# Minibinder design against a DUF2203 domain-containing protein

The target is a DUF2203 domain-containing protein from Verrucomicrobiota.

Target sequence: MSVPFQYSRHYTLEEAREMIPRIEQWLGEIHALNLQQEECRRWQHAMFEEGHDLGGNQIEAEVRNLSRLLHLLQEFKDREILITDLSRGLVDFPSMMGGEEVFLCWEIGQTDIIHWHALDSDSADRKPV

Starting binder: MSFEEELRALRDELIAAARELKKNEDSVSPEEIRRFYLKLLRFLRAFVDENLSENDGDDDDDDEKIFAPIADAIEFARKLKRNYDERQRRAAQ

All structures and binding effects described here are computed predictions rather than measurements.

## 1. Phe67Leu

Phe67Leu, in binder helix 3, leaves the modelled interface about level with the parent, the best design so far. The phenylalanine has no steady target contact, while the leucine rests against target Gln74. Touching this polar side chain appears to add little, and the starting design remains the parent.

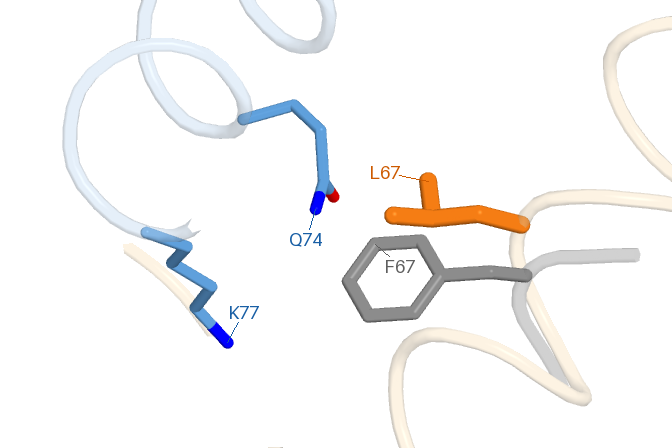
Phe67Leu near target Gln74 and Lys77, with the old side chain gray, the new one orange and target residues blue. In every panel, a dashed line is a polar contact in that particular model; the text counts only contacts that most of the models share.

## 2. Arg42Gly

With Arg42Gly in binder helix 2, the modelled interface is essentially unchanged. Neither residue holds a steady contact with the target, so the arginine seems dispensable in this parent. The mutation is not kept.

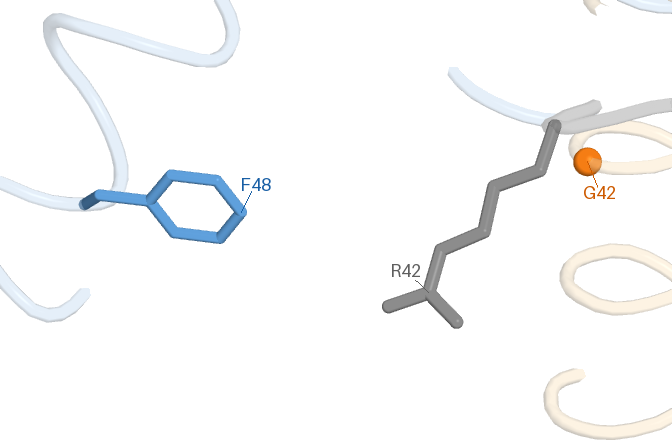
Arg42Gly with target Phe48.

## 3. Arg42Met

Arg42Met also makes no clear difference to the modelled interface. Methionine, like arginine, forms no lasting target contact. Elsewhere, binder Arg45 gains contact with target Leu66 and binder Asn51 with target Leu73, but these bring no overall gain, and the parent stands.

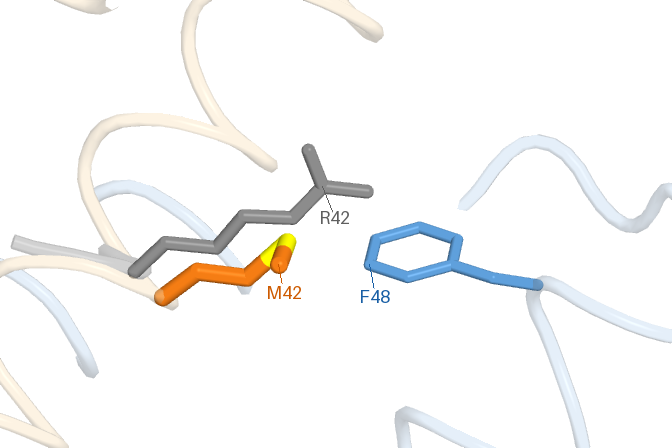
Arg42Met with target Phe48.

## 4. Leu44Glu

The modelled interface deteriorates sharply with Leu44Glu, and the mutation is dropped. In the parent, this helix 2 leucine sits against target Val63 and Leu66, whereas the mutant cannot be placed reliably on the target. A likely cause is the cost of stripping water from a negative charge to bury it among hydrophobic side chains.

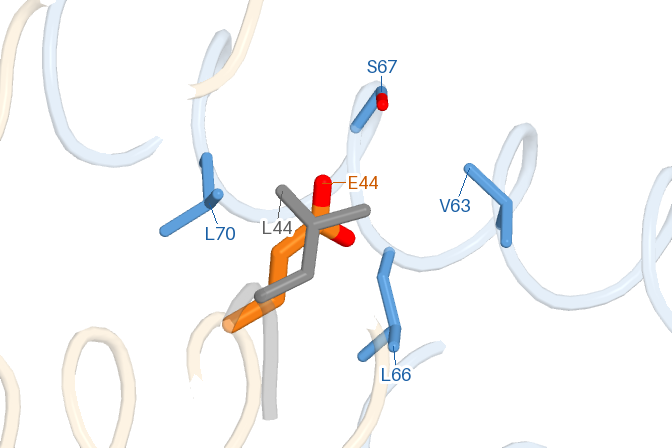
Leu44Glu with target Val63, Leu66, Ser67 and Leu70.

## 5. Ile74Phe

Ile74Phe, in helix 3, leaves the modelled interface much as it is. The isoleucine only grazes target Ser67, while the larger ring reaches target Glu60 and Val63, and binder Arg45 picks up target Leu66. There is evidently room for the ring but little reward for it, so Ile74 stays.

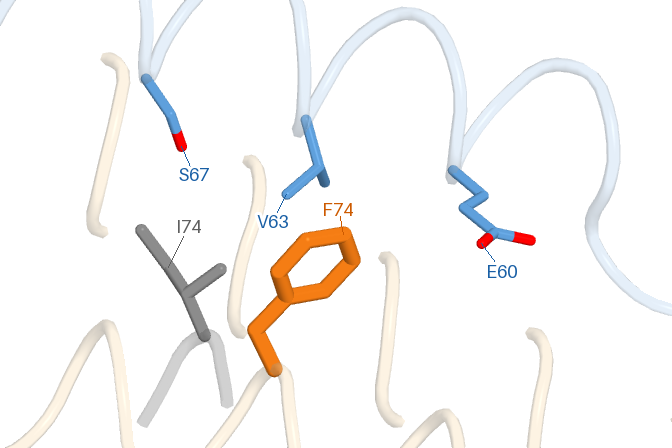
Ile74Phe with target Glu60, Val63 and Ser67.

## 6. Asp58Asn

The modelled interface holds steady under Asp58Asn, which removes a charge from a binder loop. The aspartate brushes target Gln6, and the asparagine has no persistent partner. That marginal contact seems unimportant, and the parent is retained.

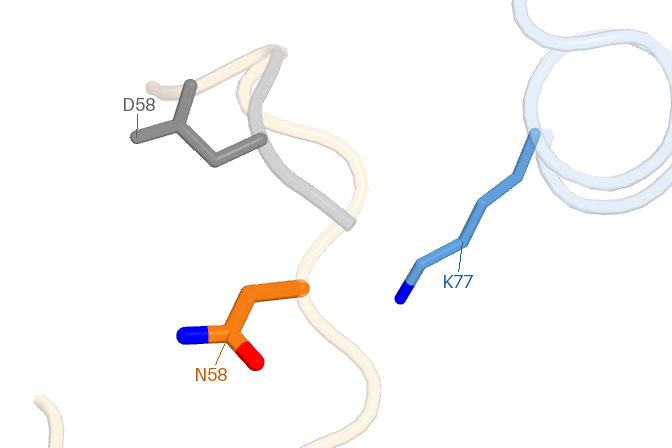
Asp58Asn with target Lys77, the old binder laid onto the new pose.

## 7. Phe47Leu

Phe47Leu, in helix 2, has no appreciable effect on the modelled interface. Both side chains lie against target Leu70, which suggests that a nonpolar contact serves here whether or not it is aromatic. Phe47 remains.

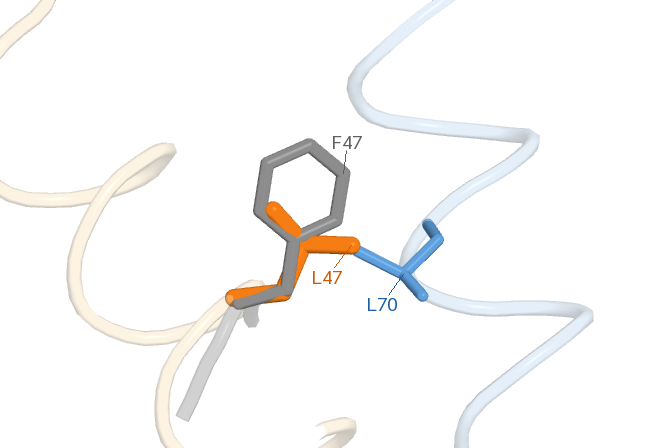
Phe47Leu with target Leu70.

## 8. Gly57Tyr

After Gly57Tyr, the modelled interface is about the same. The loop glycine makes only glancing contact with target Tyr7, and the new tyrosine finds no steady partner despite its size. The added bulk apparently goes unused and is not carried forward.

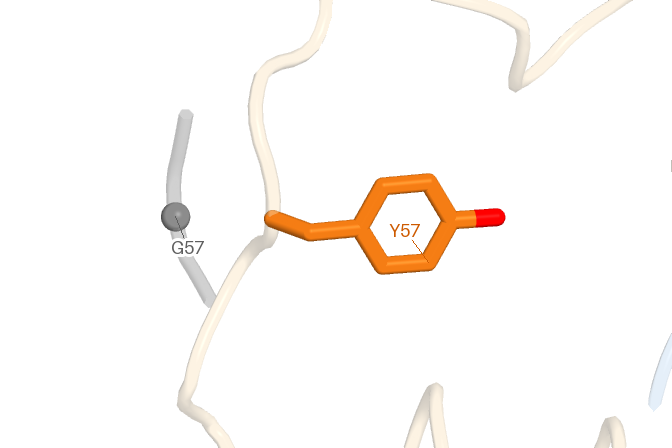
Gly57Tyr, with the old binder laid onto the new pose and no target residue close enough to draw.

## 9. Tyr37His, Leu38Lys and Asp59Glu

When Tyr37His, Leu38Lys and Asp59Glu are combined, the modelled interface deteriorates, and the parent stays. In helix 2 of the parent, Tyr37 covers target Ile59, Glu60 and Val63, and Leu38 meets target Phe48. Binder Asp59, in a loop, has no steady contact.

The mutant has no dependable binding pose. Putting more polar side chains against a largely hydrophobic patch is a plausible cause, but the three mutations cannot be judged separately.

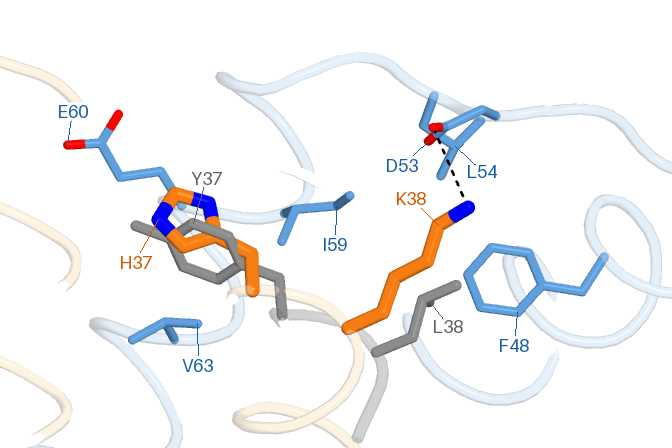
Tyr37His and Leu38Lys with target Phe48, Asp53, Leu54, Ile59, Glu60 and Val63.

## 10. Asp49Ser

Asp49Ser, in helix 2, leaves the modelled interface roughly unchanged. The aspartate's salt bridge to target Arg41 goes, and serine puts nothing in its place. Binder Leu38 also loses target Phe48, and binder Asp63 loses its salt bridge to target Lys77. Such ion pairs may be worth little where water competes for the charges. Asp49 is retained.

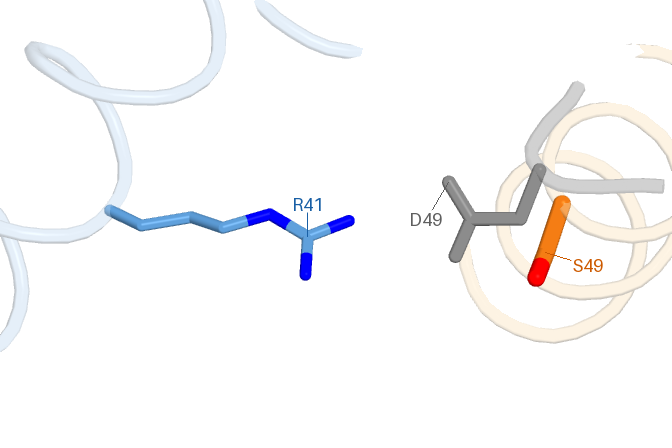
Asp49Ser with target Arg41.

## 11. Arg45Leu

With Arg45Leu in helix 2, the modelled interface improves, and this mutant becomes the parent. The arginine hydrogen-bonds to target Gln44 and forms a salt bridge with target Glu62. The leucine instead nestles against target Cys40, Arg41 and Leu66, with a backbone hydrogen bond to that Arg41.

Binder Leu41 gains target Cys40 and binder Asn51 gains target Leu73, while binder Val48 loses target Leu66. In this setting, closer nonpolar packing seems to outweigh the polar interactions given up.

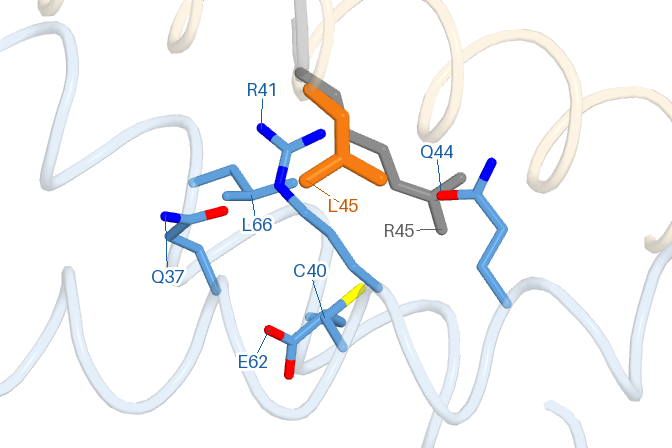
Arg45Leu with target Gln37, Cys40, Arg41, Gln44, Glu62 and Leu66.

## 12. Asn51Tyr

The modelled interface is no better or worse to any clear degree with Asn51Tyr. In helix 2, the asparagine touches target Leu70 and Leu73. The tyrosine lies along target Leu73 and Lys77 and hydrogen-bonds to target Gln74 and the Leu73 backbone, while binder Arg34 gains target Gly51. These contacts do not explain the lack of benefit. The parent keeps Asn51.

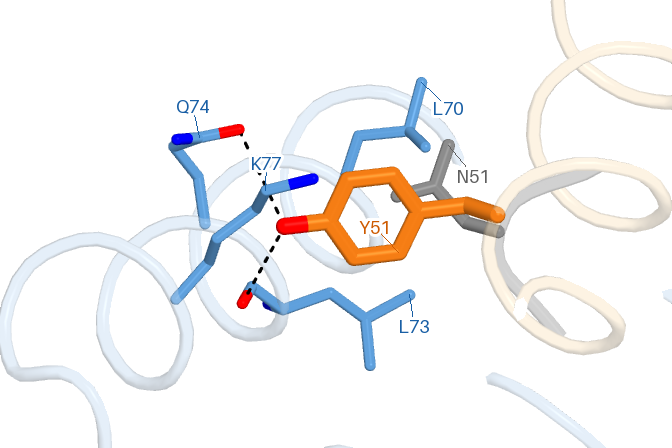
Asn51Tyr with target Leu70, Leu73, Gln74 and Lys77.

## 13. Glu31Ala, Arg42Gly and Ile74Leu

Together, Glu31Ala, Arg42Gly and Ile74Leu make the modelled interface deteriorate severely, and all are discarded. In this parent, Glu31 in helix 2 has no steady contact, but Arg42 now leans on target Phe48 and Ile74 on target Val63. No trustworthy pose emerges for the mutant.

Arg42Gly was neutral in the starting design. It may cost more now that the arginine has a partner, particularly as glycine tends to destabilize helices, but either of the other mutations could be responsible.

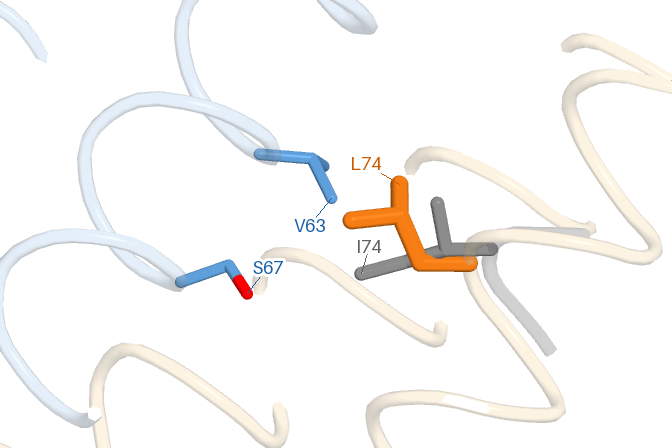
Ile74Leu with target Val63 and Ser67.

## 14. Tyr37Leu

The modelled interface improves with Tyr37Leu, which joins Leu45 in the new parent. The tyrosine contacts target Ile59 and Glu60 and hydrogen-bonds to the latter. Leucine gives up that bond but still touches both residues and adds target Gly56.

In helix 3, binder Phe67 gains target His71 and binder Arg78 forms a salt bridge with target Glu60, while Asn51 in helix 2 loses target Leu73. A compact nonpolar side chain may fit better near the small glycine and let the binder settle differently.

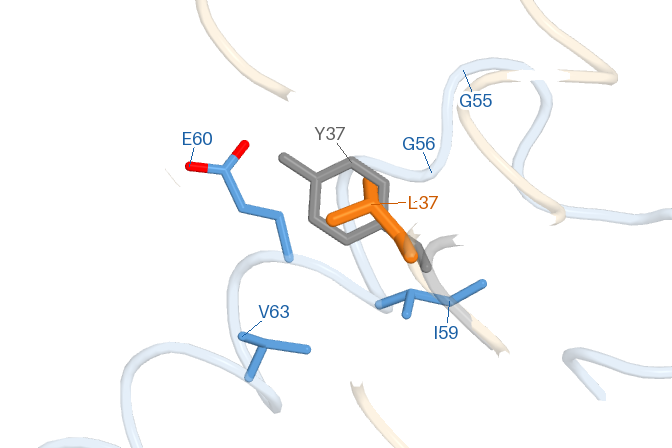
Tyr37Leu with target Gly55, Gly56, Ile59, Glu60 and Val63.

## 15. Leu44Gln

Leu44Gln causes the modelled interface to deteriorate steeply, so the parent is unchanged. The leucine is still seated on target Val63 and Leu66, and the mutant's placement is too uncertain to assign contacts. Glutamine is uncharged, but a buried amide needs hydrogen-bond partners, which it may fail to reach in this parent.

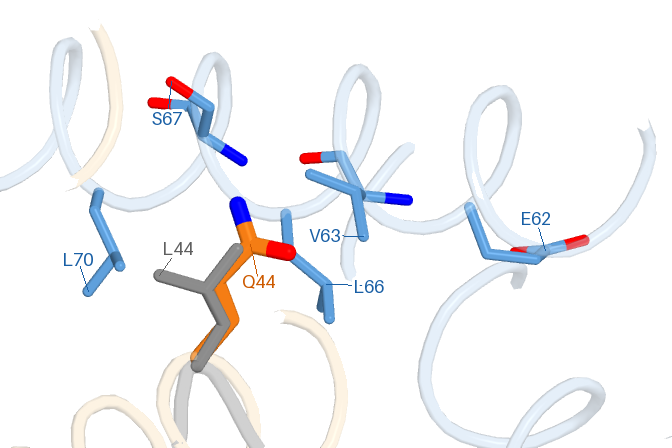
Leu44Gln with target Glu62, Val63, Leu66, Ser67 and Leu70, the mutant laid onto the parent's pose.

## 16. Pro30Lys, Ile33Val and Val48Ala

With Pro30Lys, Ile33Val and Val48Ala, all in helix 2, the modelled interface deteriorates greatly, and none is kept. Binder Pro30 rests on target Leu54 and shares a backbone hydrogen bond with target Gly55, which binder Ile33 also contacts. Lys30 and Val33 only skim their respective partners. Binder Val48 fits against target Leu69 and Leu70, whereas alanine hardly reaches target Leu66 and Leu70.

Binder Leu38, Asn51 and Phe67 also lose target Ile59, Leu70 and His71, respectively. Packing appears to loosen toward both ends of the helix, though no single mutation can be blamed.

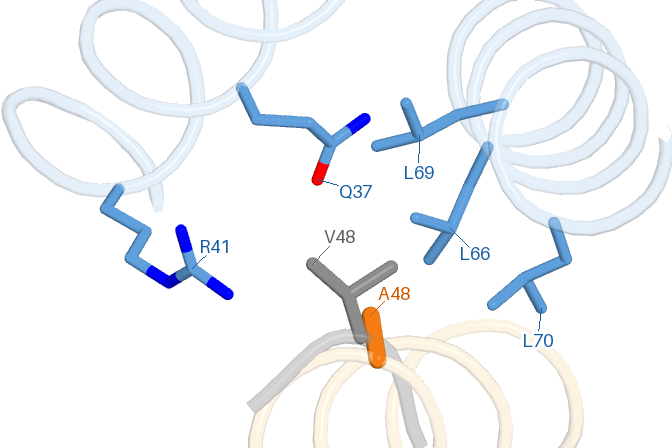
Val48Ala with target Gln37, Arg41, Leu66, Leu69 and Leu70.

## 17. Leu44Gln, Leu45Arg and Asn51Gln

Under Leu44Gln, Leu45Arg and Asn51Gln together, the modelled interface improves, and all three are kept. Binder Gln44 preserves the leucine's contacts with target Val63 and Leu66, extends to target Leu70, and hydrogen-bonds to target Ser67 and the Val63 backbone.

Binder Arg45 keeps the leucine's packing and backbone hydrogen bond with target Arg41, although their positive charges now lie close. It gives up target Leu66 and regains the hydrogen bond to target Gln44. At binder position 51, asparagine's contact with target Leu70 and hydrogen bond to target Lys77 give way to light touches on Leu70, Leu73 and Lys77.

Binder Leu41 trades target Cys40 for Leu66, and binder Pro30 loses its hold on target Leu54 and Gly55. Since Leu44Gln alone is so damaging in the same parent, its effect depends on position 45, position 51 or both. They may allow a pose that satisfies the amide, but their shares are unresolved.

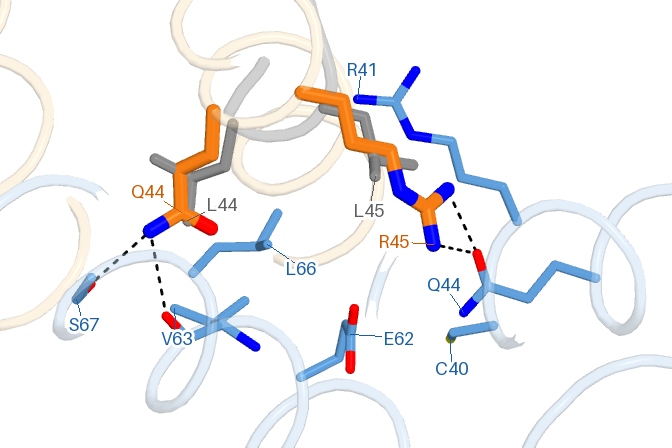
Leu45Arg and Leu44Gln with target Cys40, Arg41, Gln44, Glu62, Val63, Leu66 and Ser67.

## The final design and what the target wants

Mutant 17 is the best design overall, with a confidently predicted interface far better than that of the start. Because position 45 returns to arginine, its net mutations are Tyr37Leu, Leu44Gln and Asn51Gln.

Final binder: MSFEEELRALRDELIAAARELKKNEDSVSPEEIRRFLLKLLRFQRAFVDEQLSENDGDDDDDDEKIFAPIADAIEFARKLKRNYDERQRRAAQ

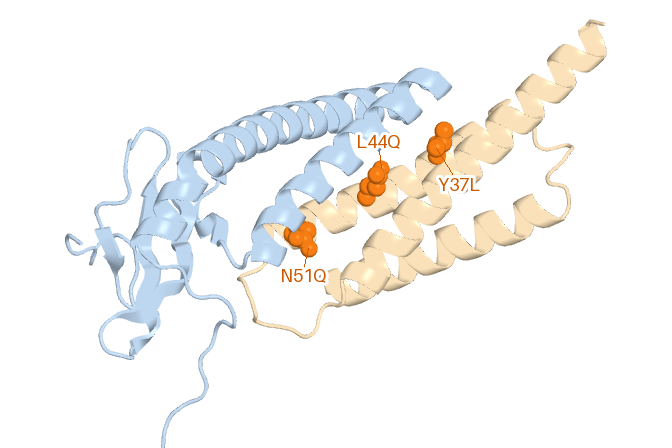
The whole final complex, with the target pale blue, the binder pale orange and side chains that differ from the start as orange spheres.

The predictions favor a mostly nonpolar face of binder helix 2 laid along target Ile59, Val63, Leu66, Leu69, Leu70 and Leu73. Binder Leu38, Leu40, Leu41, Phe47, Val48 and Leu52 supply this packing, supported by Phe67 and Ile74 from helix 3. Leucine is preferred to tyrosine at position 37 and serves about as well as phenylalanine at 47.

Binder positions 44, 45 and 51 are best considered together. The models support Leu44 with Leu45, and favor still more Gln44 with Arg45 and Gln51, where the position 44 amide bonds to target Ser67 and the Val63 backbone.

Salt bridges join binder Arg34, Asp49, Glu54 and Lys81 to target Asp53, Arg41, Lys77 and Glu60, respectively. Of these, only the Asp49 bridge is tested directly, and it appears dispensable. Extra bulk at binder positions 51, 57 and 74 brings no predicted gain.

The predictions argue against glutamate at binder position 44, and against glutamine there alongside Leu45 and Asn51. On the weaker evidence of combined mutations, they also discourage polar side chains at 37 and 38, smaller ones at 33 and 48, and removing Arg42 when it contacts target Phe48.